# Shaping a nanobody against ThiS

The target is the bacterial sulfur carrier protein ThiS: MSEPELILNGRAQAFPGADLLALLADMNVERNAKGVAVAVNGEIIPRSRWAETRLAPGDEVDVVGAVQGG

The starting nanobody, numbered sequentially along its chain: QVQLVESGGGSVQPGESLRLSCQASGRSVRILTAAWYRQAPGKQRELVARIAINGKTKYGDSAWGRFTISRDNTRNTVYLQMTSLNVEDTAVYYCNGPLLPEDTDTDPPEYWGRGTQVTVSS

All structures and binding outcomes here are computational predictions, and none comes from an experiment.

## Polar contacts in CDR2 and CDR3

What does I53→R + N54→R do to the nanobody's CDR2?

This mutant underperforms in silico against the starting design, which is the initial reference. There, I53 lies against target I44, D62 and V64, while N54 hydrogen-bonds to target E60. The mutant cannot be placed reliably. Arginines might seem suited to the acidic neighbors, but their bulk may outweigh that attraction.

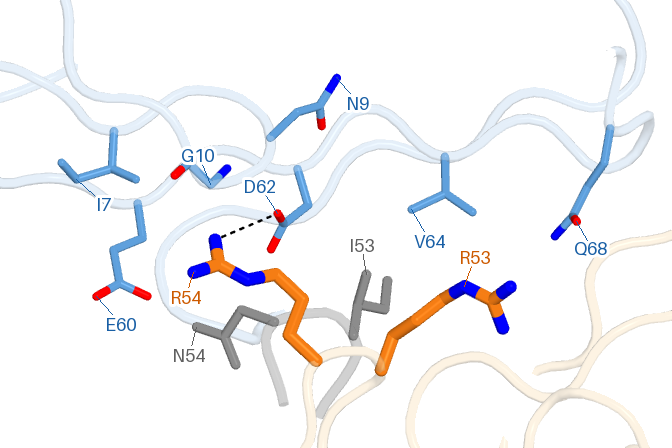
I53→R + N54→R near target E60, D62 and V64, with old side chains gray, new ones orange and target residues blue. In every panel, a dashed line is a polar contact in that particular model; some don't hold up in repeat predictions, and the text doesn't count them.

How does D107→L fare in CDR3?

It is predicted to be severely damaging. D107 rests on target P46 and hydrogen-bonds to the backbone of R47. Leucine's side chain cannot form such a bond, which may explain why no dependable pose emerges.

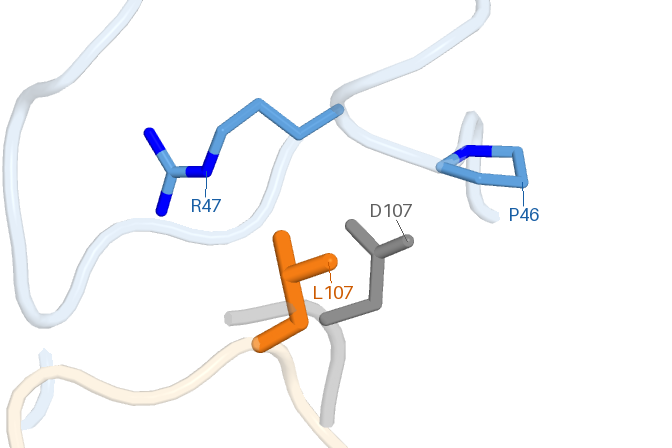
D107→L beside target P46 and R47.

## Around target I44 and V64

What follows from I53→L by itself?

The replacement is predicted to be tolerated, leaving the reference unchanged. Leucine only grazes target A39, G42, D62 and V64, where isoleucine sat firmly on I44, D62 and V64. New contacts may compensate: binder R30 and L100 reach target G65, and A52 settles on target G42.

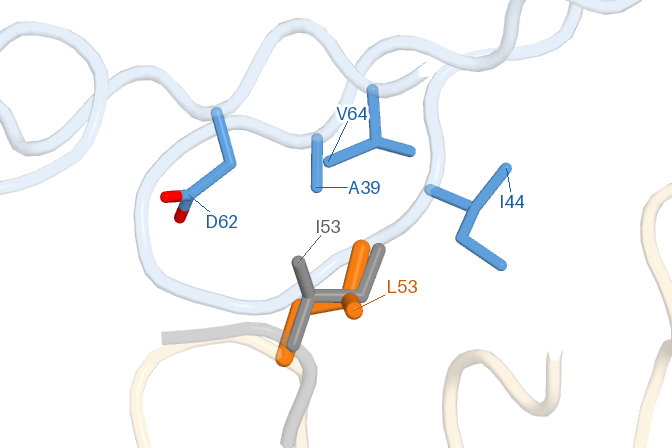
I53→L among target A39, I44, D62 and V64.

And P98→S, in CDR3?

Its predicted effect is about neutral, so it is not kept. Proline leans on target I44, which the smaller serine hardly reaches. Binder T33 picks up contact with I44, perhaps covering the loss.

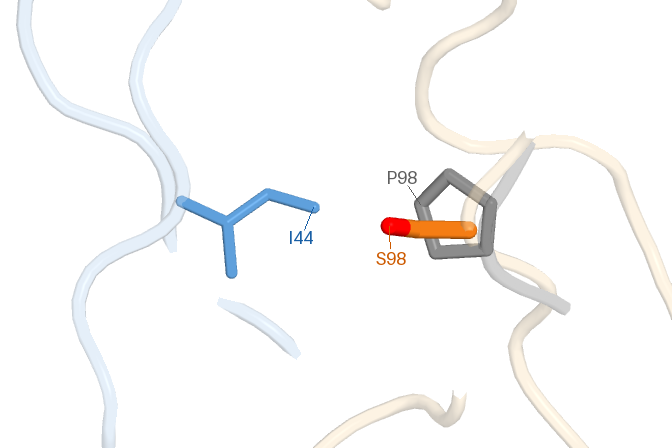
P98→S next to target I44.

How does L32→F + I53→L compare with the reference?

The pair is predicted to diminish binding. Both original residues touch target I44, and the mutant has no trustworthy pose. Since I53→L alone makes little difference, the likely difficulty is the large ring at CDR1 position 32, alone or together with L53.

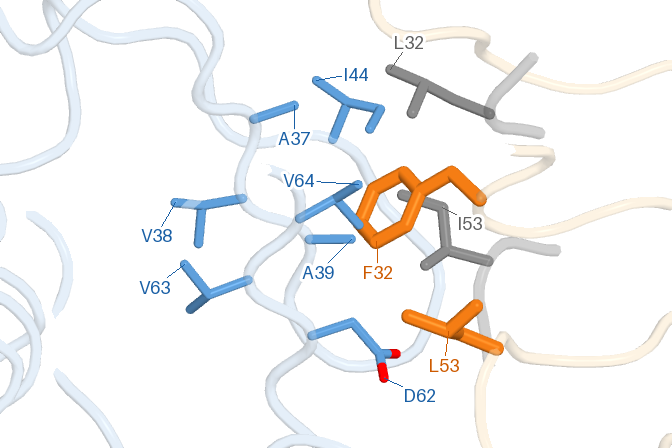
L32→F + I53→L near target A39, I44, D62 and V64.

What about L32→V + T104→S?

Predicted binding stays about level, and the reference stands. V32 contacts target V64 instead of I44, exchanging one hydrophobic partner for another. S104 keeps threonine's hydrogen bond to target G35, as one might expect of a bond between two backbones.

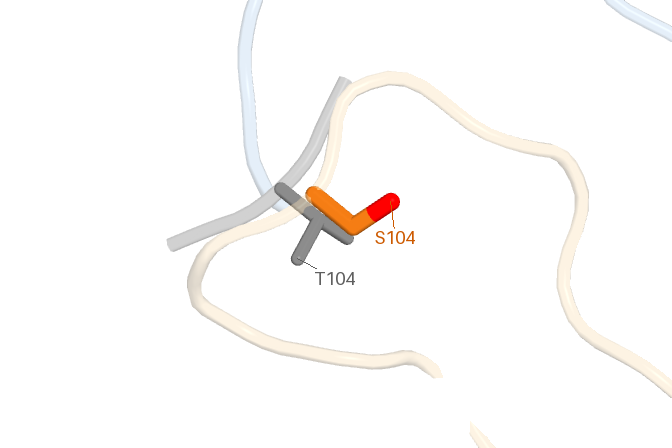
T104→S, with no target residue near enough to be drawn.

## CDR3 and the target loop at G42

What is the effect of T104→G + P108→L?

The predicted effect is negative. The reference has T104 bonded to the target G35 backbone and P108 against target A37, whereas the mutant's placement is uncertain. Adding glycine and removing proline could both loosen CDR3, though their effects cannot be separated.

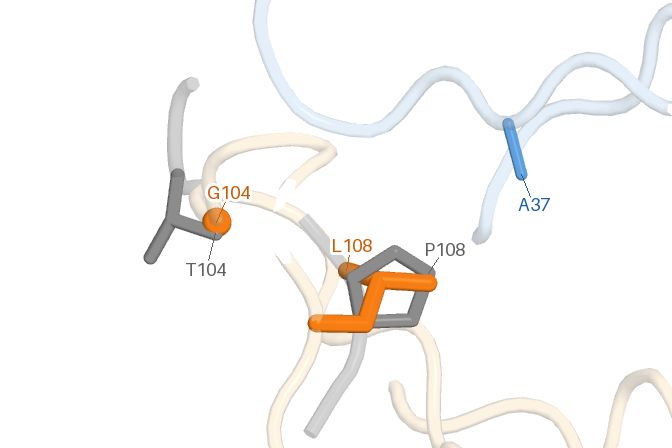
T104→G + P108→L near target A37.

How does A52→L + T106→G turn out?

It outperforms the reference in silico and takes its place. Leucine at CDR2 position 52 rests on target G42, which alanine only brushed. G106 makes a backbone hydrogen bond to target R47, which threonine scarcely touched.

Binder I53 and N54 also meet G42, and K58 forms a salt bridge with target E43. Meanwhile, binder K56 loses its salt bridge to target E60, and D105 lets go of target N32 and R47. Closer packing around G42 and a more pliable CDR3 could each contribute.

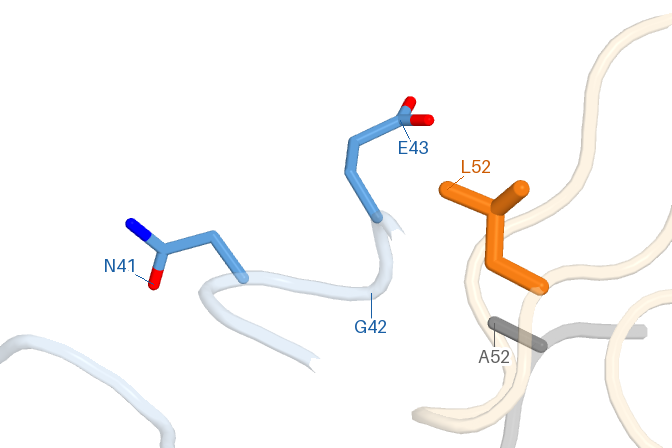
A52→L facing target N41, G42 and E43.

What happens with I53→V + D105→E?

The pair is predicted to be advantageous and becomes the reference. I53 touched target G42, D62 and V64. V53 contacts A39, G42, I44 and D62 and adds a backbone-to-backbone hydrogen bond with G42, suggesting that a shorter side chain lets CDR2 sit closer.

In CDR3, the longer E105 adds a salt bridge with target K34, which aspartate merely touched. Binder L32 also gains target V64, and L52 gains E43. Either replacement, or both, could account for the improvement.

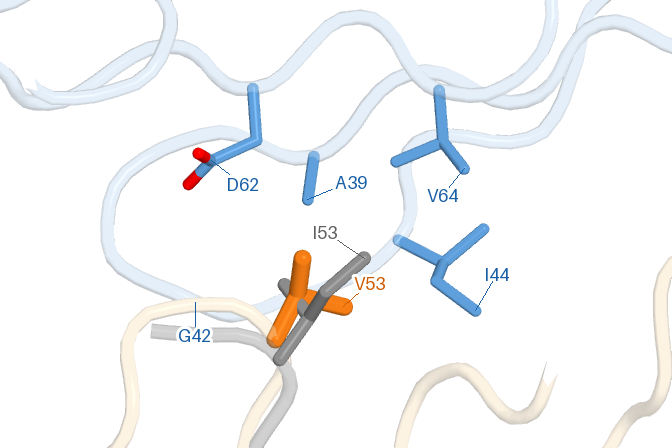
I53→V among target A39, G42, I44, D62 and V64.

## Side chains facing target G42 and I44

What does P98→Q bring?

It is predicted to stabilize the complex and is carried into the reference. Glutamine lies on target I44 as proline did, and binder P108 now joins it there. Serine's neutral result suggests that removing proline is not enough and that length matters, although the contacts explain the gain only partly.

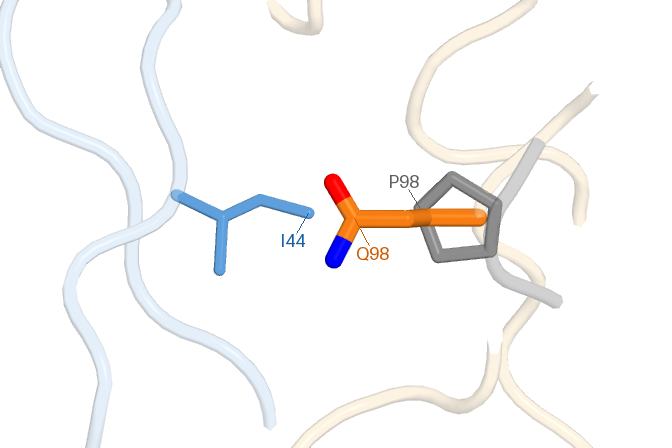
P98→Q beside target I44.

How does V53→A perform?

It underperforms in silico. Alanine keeps the backbone bond and contact with target G42 but gives up A39, I44 and D62. Binder T33 also comes off I44. The hydrogen bond apparently needs the support of a side chain large enough to fill this site.

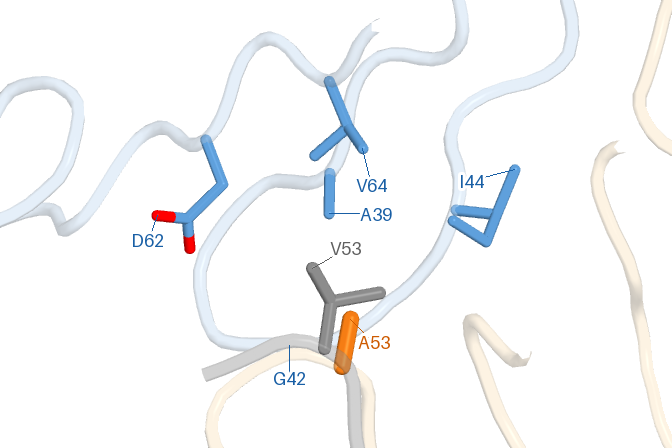
V53→A near target A39, G42, I44, D62 and V64.

What does L32→V do alone, on the present reference?

Here it is predicted to be damaging. Leucine now spans target I44 and V64, and valine only skims them. CDR3 also rearranges, with E105 trading its salt bridge to target K34 for contacts with N32 and R47. The earlier tolerance, alongside T104→S, may reflect a reference in which L32 had only one partner.

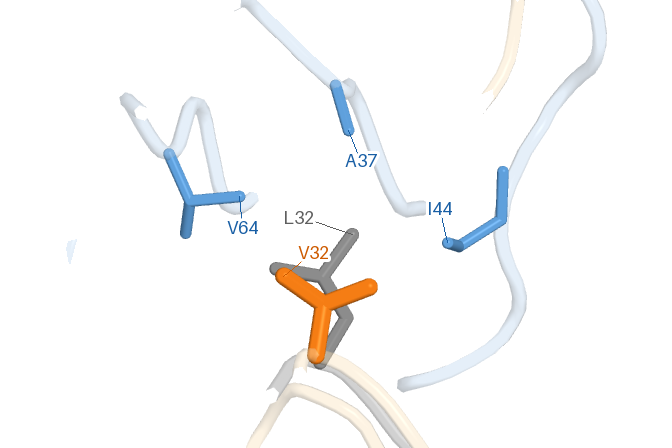
L32→V near target A37, I44 and V64.

Where does L52→F land?

It is predicted to be tolerated, without displacing the reference. Phenylalanine covers target G42 and E43 as leucine does, although binder R50 and K58 both lose their salt bridges to E43. The contacts do not show why that loss costs so little.

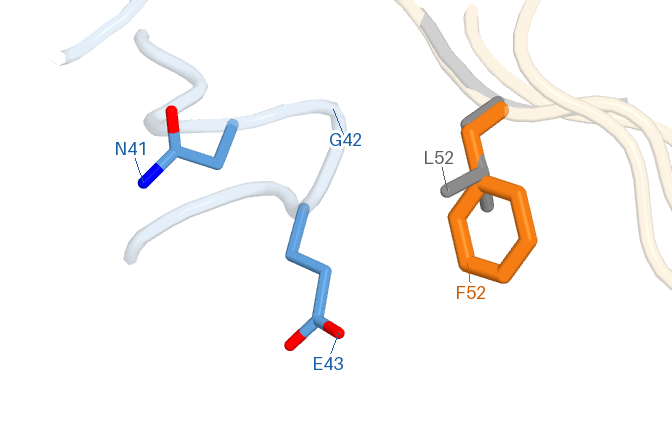
L52→F facing target N41, G42 and E43.

What comes of N54→Y?

The replacement is predicted to destabilize the complex greatly. Asparagine fits against target G42 while hydrogen-bonding to E60. Tyrosine does neither and lies on D62, while binder T33 loses target I44. The ring is probably too large to reproduce asparagine's short-range polar fit.

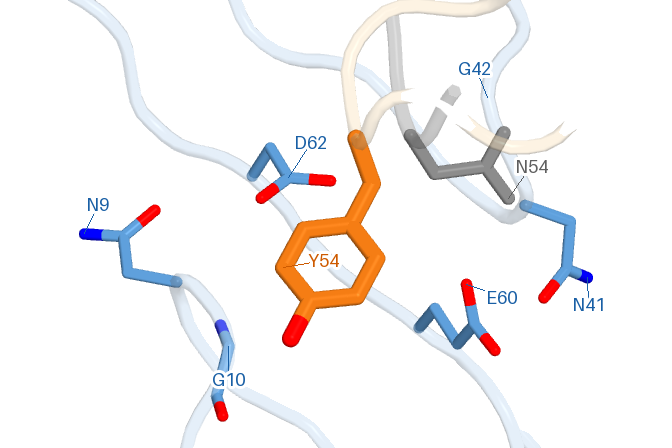
N54→Y near target G42, E60 and D62.

## The CDR3 loop and binder position 54

How does L100→R + E102→D change the picture?

Its predicted effect is negative. L100 covers target G35, V36, A37 and V64, while arginine only brushes V64 and G65. Position 102 goes from a faint touch on target G35 to no lasting contact. Binder R30 loses target V64, and E105 loses its K34 salt bridge. A charge on this nonpolar patch is a plausible cause, though it is not tested alone.

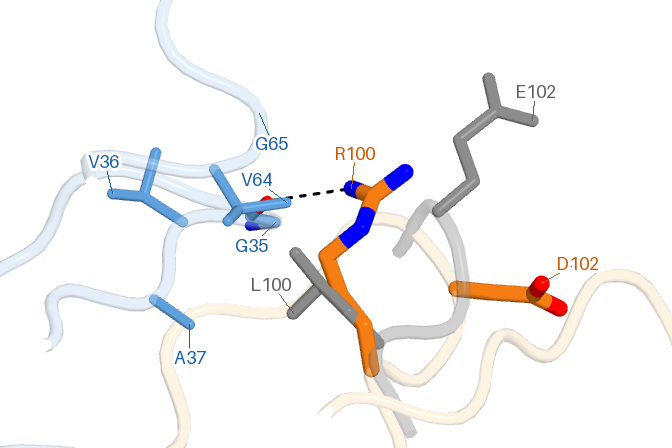
L100→R + E102→D near target G35, V36, A37, V64 and G65.

What is the result of N54→R + L100→Y?

The pair is predicted to diminish binding sharply. R54 leaves target G42 and E60 for a salt bridge with D62 and a hydrogen bond to the N9 backbone. Y100 keeps target G35, V36 and A37, adds G65, A66 and a hydrogen bond to the V36 backbone, but loses V64.

Elsewhere, binder R30, T33 and G106 lose their holds on target V64, I44 and R47, respectively. The larger side chains seem to win new contacts at the expense of the overall fit.

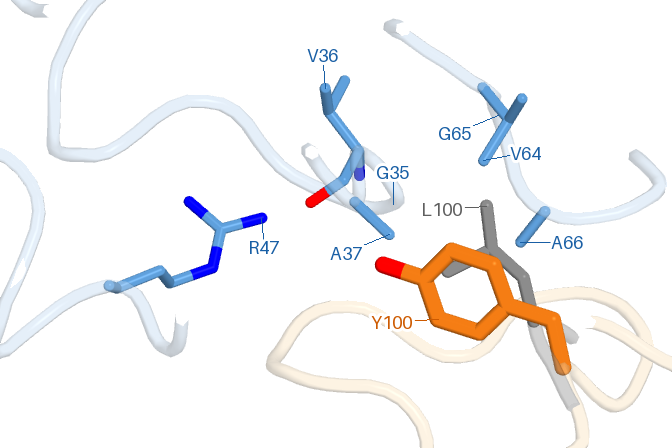
L100→Y near target G35, V36, A37, V64, G65 and A66.

How does G106→E + P108→K behave?

It underperforms badly in silico. G106 bonded to target R47 and P108 lay on A37 and I44, but neither new residue holds a steady contact. Binder R30, T33 and L52 also lose contacts. Glycine and proline may set a loop shape that these charged residues fail to maintain, and lysine is a poor match for A37 and I44.

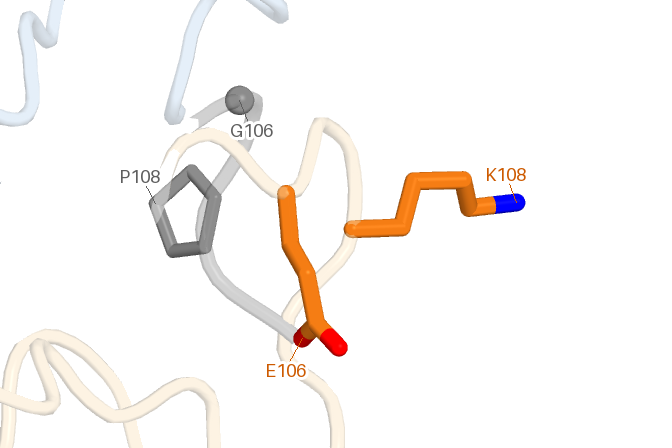
G106→E + P108→K, with the previous binder overlaid on the new pose and no target residue close enough to draw.

And what of N54→S + E105→L?

This mutant is predicted to be highly damaging. Serine barely reaches target G42, E60 and D62, and the E60 hydrogen bond disappears. Leucine still touches target K34 but cannot pair with its charge. Binder R50 and L52 also lose target E43, and V53 loses its packing on G42. With two polar links removed together, neither can be singled out.

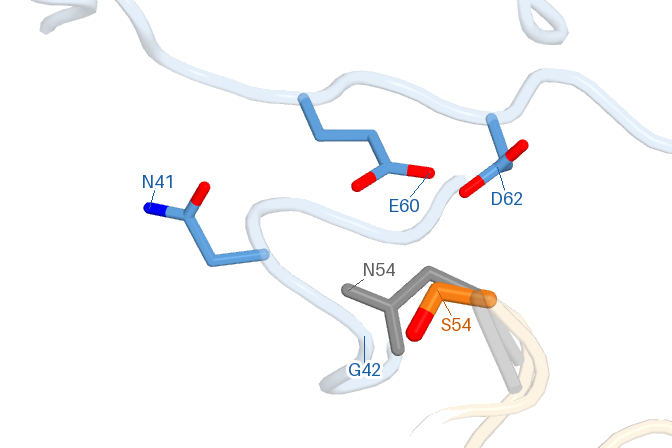
N54→S near target N41, G42, E60 and D62.

## What ThiS asks of a binder

The best design carries A52→L + I53→V + P98→Q + D105→E + T106→G. It far outperforms the starting nanobody in silico, with a confidently modelled interface.

Its sequence is: QVQLVESGGGSVQPGESLRLSCQASGRSVRILTAAWYRQAPGKQRELVARILVNGKTKYGDSAWGRFTISRDNTRNTVYLQMTSLNVEDTAVYYCNGQLLPEDTEGDPPEYWGRGTQVTVSS

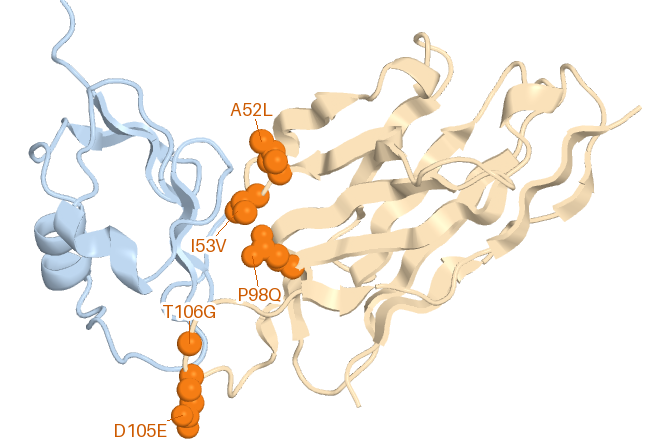
The final complex, with the target pale blue, the binder pale orange and side chains that differ from the start as orange spheres.

The predictions favor close coverage of the target's nonpolar surface around A37, A39, I44 and V64. On the binder, that means leucine at 32 and 100, valine at 53, glutamine at 98 and proline at 108. Position 52, against target G42 and E43, accepts leucine or phenylalanine.

Around that patch, the favored design has short, specific polar links. Binder N54 bonds to target E60, and D107 to the R47 backbone. E105 pairs with target K34, and R50 and K58 with E43, although those last two bridges appear dispensable with F52. The backbones of binder V53, T104 and G106 bond to target G42, G35 and R47, respectively.

The predictions argue most directly against tyrosine at 54, leucine at 107, alanine at 53 and, in the improved interface, valine at 32. Paired replacements also caution against a ring at 32, long charged side chains at 53, 54, 100, 106 and 108, and removing the polar groups at 54 and 105 that reach E60 and K34. Extra bonds from a bulky residue are not expected to help if the surrounding fit is lost.